Biochemist: The target is Acel_0288, a UPF0336 protein from Acidothermus, or possibly one domain of it.

Its sequence: MPAADLVGRSFAPDFPYEVSRSKIREFAAAIGDRHPAYHDVAAAQSLGHPDLVAPPTFAIVATLPASEQLVRDLGLDFASVVHGDQRFTLNRPIYAGDVLHVTVTVERARAVAGNTILTTRSDITDAARQPVGAAYTTLVIRESA

The starting 63-residue minibinder: MRRRRATLAILRETDDGRLKPLYAVEVEVEVDDDNPFTFTFRLSRFRDFPPDFQIIGVRVEYL

What does the site look like?

Structural biologist: The target offers a strand, V82 to L90, beside helices bearing hydrophobic residues such as F27, I31 and L64. Every structure and outcome here is a computed prediction, plausible but unmeasured.

Biochemist: Trial 1 mutates the binder with F41I, R42P and F53G. Is that an upgrade or a downgrade?

Structural biologist: Essentially a lateral move in predicted binding, so the start remains the working design. Position 41 loses its packing against target Q86 and F88, proline removes the salt bridge to target D85, and glycine gives up a faint touch on target F78. The binder shifts, and the contacts don't explain why these losses are tolerated.

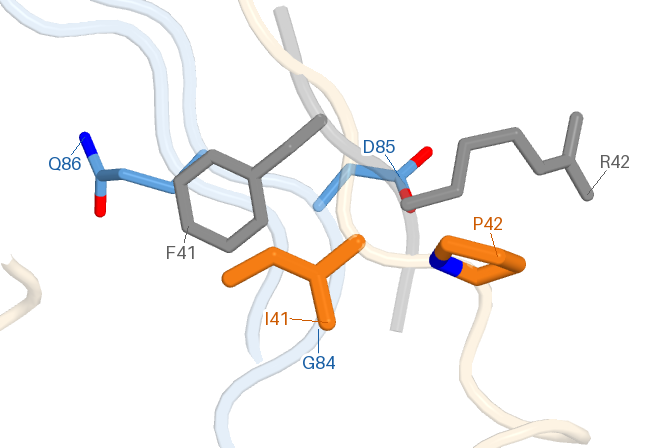
F41I and R42P near target G84, D85 and Q86, with the old binder laid onto the new pose, old side chains gray, new ones orange and target residues blue. Each close-up shows one of several predicted models, with close polar atoms joined by dashes; some don't hold up in repeat predictions, and the text doesn't count them.

Biochemist: What do F39V and F46L do in trial 2?

Structural biologist: They enhance predicted binding, and both are kept. Valine still meets target P56 but loses T57 and F88, while binder F37 gains target V53 and binder L43 gains target Q86. Position 46 has no steady contact either way, though this trial cannot divide the credit.

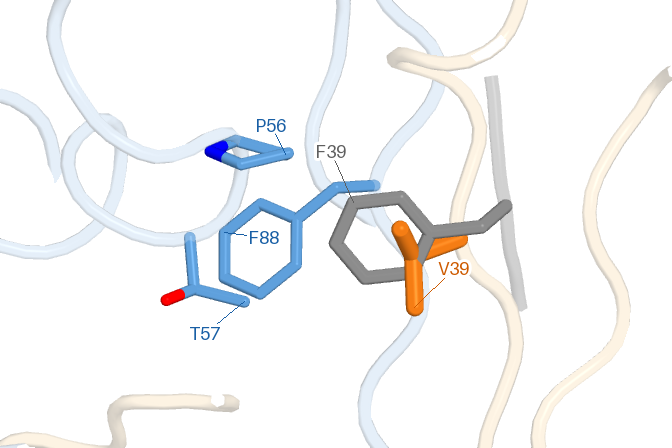
F39V beside target P56, T57 and F88.

Biochemist: What is your verdict on trial 3, G57D?

Structural biologist: Unfavourable; predicted binding falls sharply. The glycine lies close to target F27, I31 and T57, and with aspartate the binder cannot be placed reliably. That largely nonpolar spot probably cannot accommodate a charged side chain.

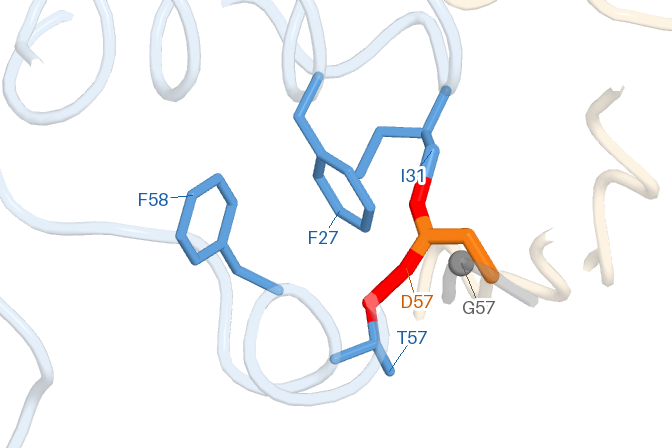
G57D among target F27, I31, T57 and F58.

Biochemist: Is trial 4, V58R, a step up or down?

Structural biologist: A large predicted step down, with no dependable pose. Valine rests against target T57 and hydrogen-bonds to it through the backbone. Arginine may be too long and charged for that close approach.

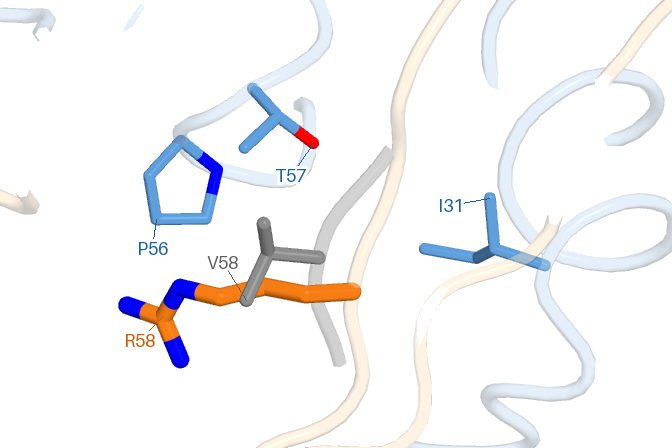
V58R near target I31, P56 and T57.

Biochemist: Explain what L43R does in trial 5.

Structural biologist: It impairs modelled binding. Leucine lies against target Q86, whereas arginine meets target G84 and makes hydrogen bonds with H83 and D85. Binder F37 trades target V53 for R92, and binder V39 loses target P56. The new polar contacts may not repay that lost hydrophobic packing.

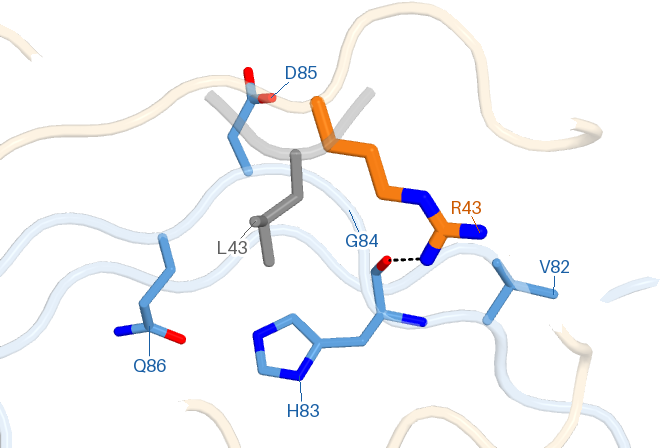
L43R along target V82 to Q86.

Biochemist: How would you judge trial 6, with L19I, F41A and R59L?

Structural biologist: Very unfavourable for predicted binding, and no convincing pose remains. Beforehand, binder L19 contacts target E26 and F27, binder F41 meets target T57 and F88, and binder R59 meets target G32 and D33. Three patches change together, so no one mutation can be blamed.

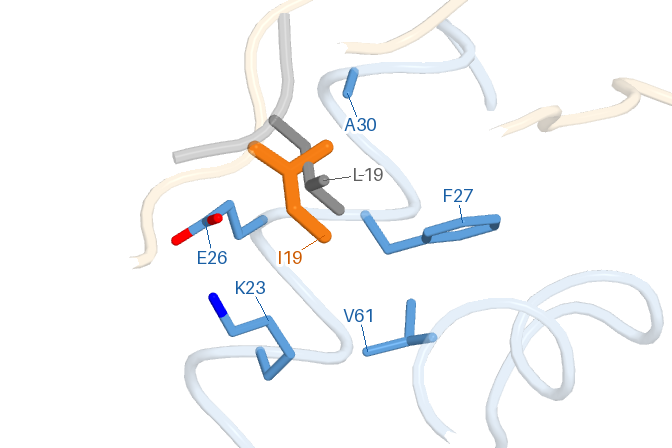
L19I near target K23, E26, F27 and A30.

Biochemist: Trial 7 combines T38N, P51F and I55Y. Upgrade or downgrade?

Structural biologist: A predicted upgrade, and all three enter the working design. Asparagine keeps target T89 and adds a hydrogen bond to the L90 backbone. Position 51 only grazes the target, before and after. Tyrosine extends isoleucine's contact with target L64 to I60, V61 and P65. A broad ring plausibly suits that hydrophobic helix face, though its contribution isn't isolated.

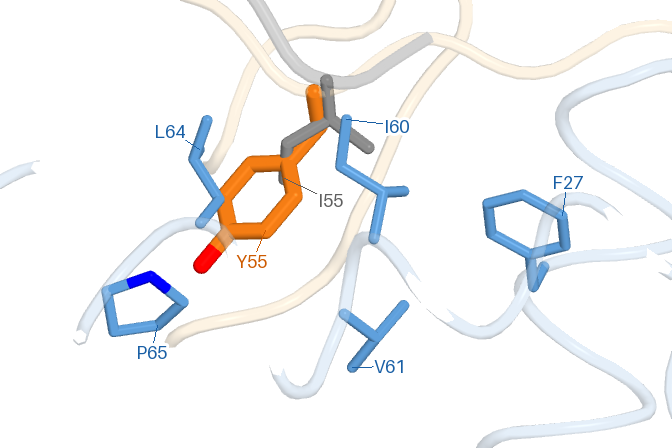
I55Y beside target I60, V61, L64 and P65.

Biochemist: What effect do S44N and R59Y have in trial 8?

Structural biologist: They weaken predicted binding. Tyrosine stays against target D33 but loses arginine's hydrogen bond to the G32 backbone, and asparagine loses serine's light touch on target G84 and D85. Either could matter.

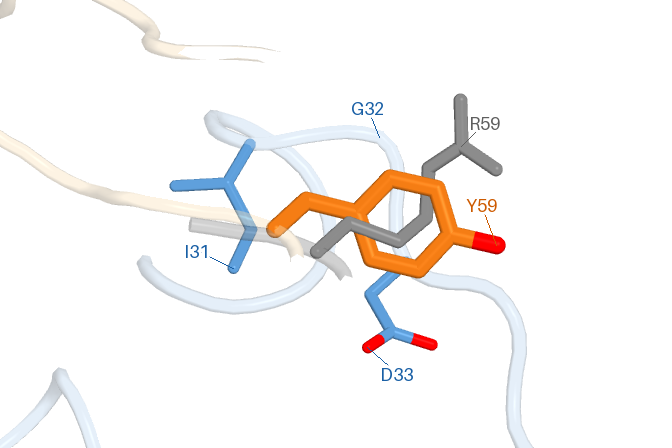
R59Y near target I31, G32 and D33.

Biochemist: And your verdict on F41I alone, in trial 9?

Structural biologist: Favourable; predicted binding rises, and it is kept. Phenylalanine lies against target Q86 and F88, while isoleucine meets target P56. Its backbone partner moves from target Q86 to F88, suggesting that the paired strands slide, and binder F37 reaches target H35, A37 and L47. Trial 1 includes this mutation without benefit, but with other mutations and a different background.

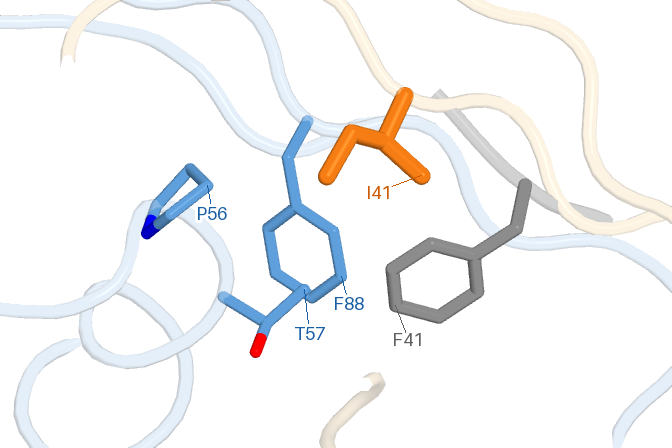
F41I near target P56, T57 and F88, with the old binder laid onto the new pose.

Biochemist: Do L11Y and V58Q, in trial 10, move things up or down?

Structural biologist: Far down in the prediction, with no trustworthy pose. Binder L11 normally nestles against target F27, A30 and I31, and binder V58 against target T57. Larger, more polar replacements may fit poorly at either place.

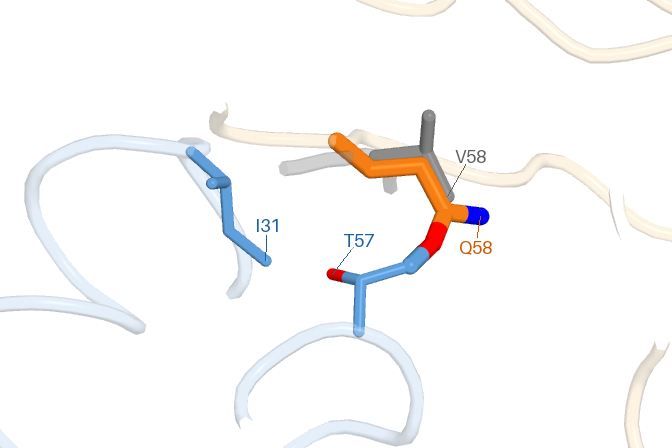
V58Q beside target I31 and T57.

Biochemist: What does I56L do in trial 11?

Structural biologist: It leaves predicted binding about level, so isoleucine stays. The side chain swaps target H83 and Q86 for I60 and F88, apparently an even trade.

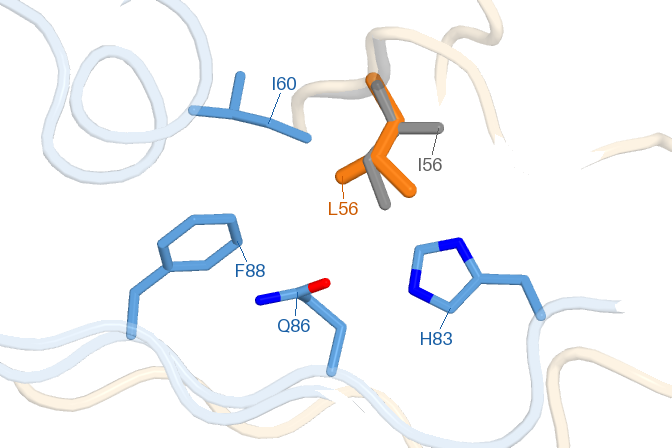
I56L among target I60, H83, Q86 and F88.

Biochemist: How do you rate trial 12, V39F?

Structural biologist: Unfavourable; expected binding drops. Both residues touch target P56, but binder I41 now loses it, and binder R45 and R47 lose backbone hydrogen bonds to target D85 and H83 respectively. The ring may disturb the strand alignment. This reversal supports valine in its own right.

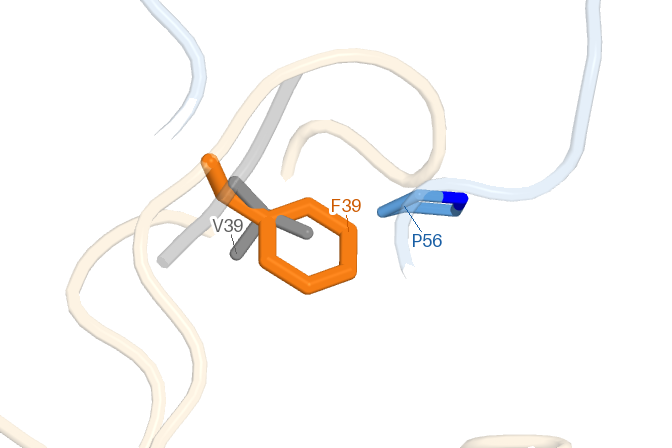
V39F beside target P56.

Biochemist: Trial 13 brings L19P, K20E and F37W. Upgrade or downgrade?

Structural biologist: A large predicted downgrade. Proline lacks an amide hydrogen, which may explain the lost backbone bond to target E26. Glutamate loses lysine's slight contact with target A30. Tryptophan leaves the patch around target H35 and L47 for P56, L90 and P93 as the binder shifts. Their separate effects are unknown.

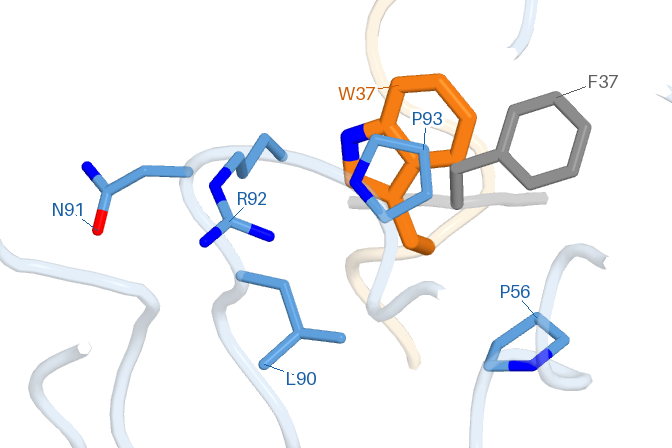
F37W near target P56, L90 and P93, with the old binder laid onto the new pose.

Biochemist: Explain the effect of F51Y in trial 14.

Structural biologist: Modelled binding is essentially unchanged, so phenylalanine stays. Tyrosine gives up packing against target H83 and only brushes V81 and V82. Binder N35 gains a hydrogen bond to the target L90 backbone, perhaps compensating.

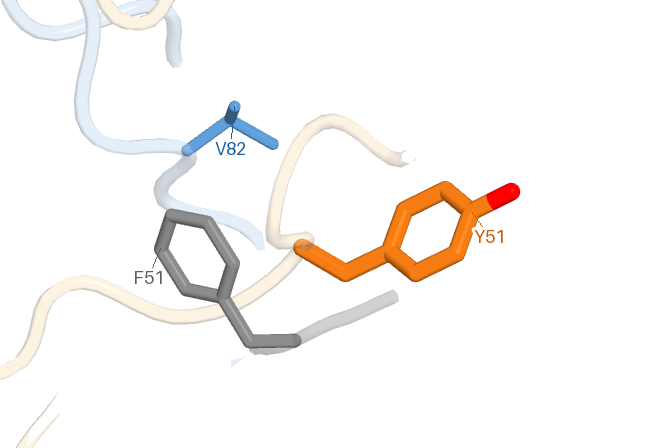
F51Y near target V82, with the old binder laid onto the new pose.

Biochemist: What verdict does T40Y get in trial 15?

Structural biologist: Favourable; predicted binding goes up, and it joins the working design. Threonine contacts target R87 and T89, while tyrosine lies along target D85, Q86 and R87 and hydrogen-bonds to D85. A ring with a polar tip seems suited to this polar stretch. Binder F37 also moves to target P56 and L90.

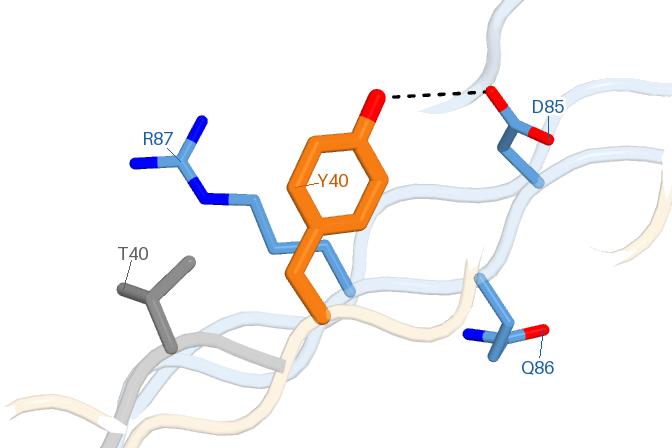
T40Y along target D85, Q86 and R87, with the old binder laid onto the new pose.

Biochemist: Trial 16 applies I56L to this working design. Up or down?

Structural biologist: Far down in predicted binding. Leucine again leaves target H83 and Q86 for I60, this time without gaining F88, and binder Y40 loses target Q86. Only T40Y separates this from trial 11, suggesting that binder positions 40 and 56 are coupled.

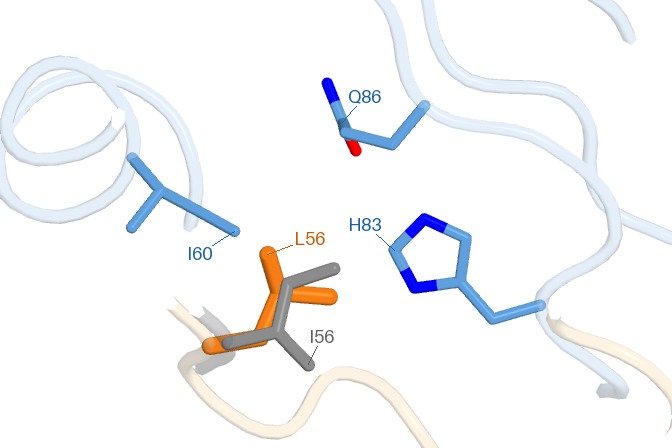
I56L near target I60, H83 and Q86.

Biochemist: Which design comes out best overall?

Structural biologist: The one from trial 15, predicted to bind far better than the start, with a confidently modelled interface. It carries T38N, F39V, T40Y, F41I, F46L, P51F and I55Y.

Its sequence: MRRRRATLAILRETDDGRLKPLYAVEVEVEVDDDNPFNVYIRLSRLRDFPFDFQYIGVRVEYL

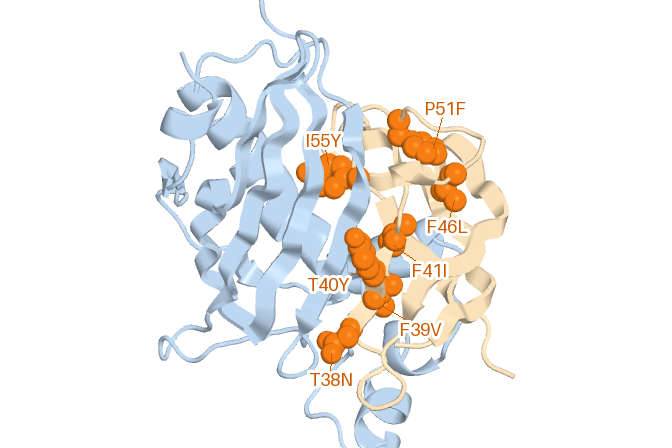
The whole final complex, with the target pale blue, the binder pale orange and side chains that differ from the start as orange spheres.

Biochemist: So what does this target want from a binder?

Structural biologist: The predictions favour a binder strand paired with target Q86 and F88, carrying beta-branched V39 and I41 and a tyrosine at 40 that reaches target D85. Around it, they favour hydrophobic cover: binder L11 on target F27 and I31, binder F37 on target L90 and P93, and binder F53 and Y55 around target L64, though none of these is tested alone. Binder N38 and R59 add hydrogen bonds to the target backbone.

They also favour keeping binder L43, I56, G57 and V58, and avoiding arginine at 43 or 58, aspartate at 57, phenylalanine at 39, and leucine at 56 once Y40 is present.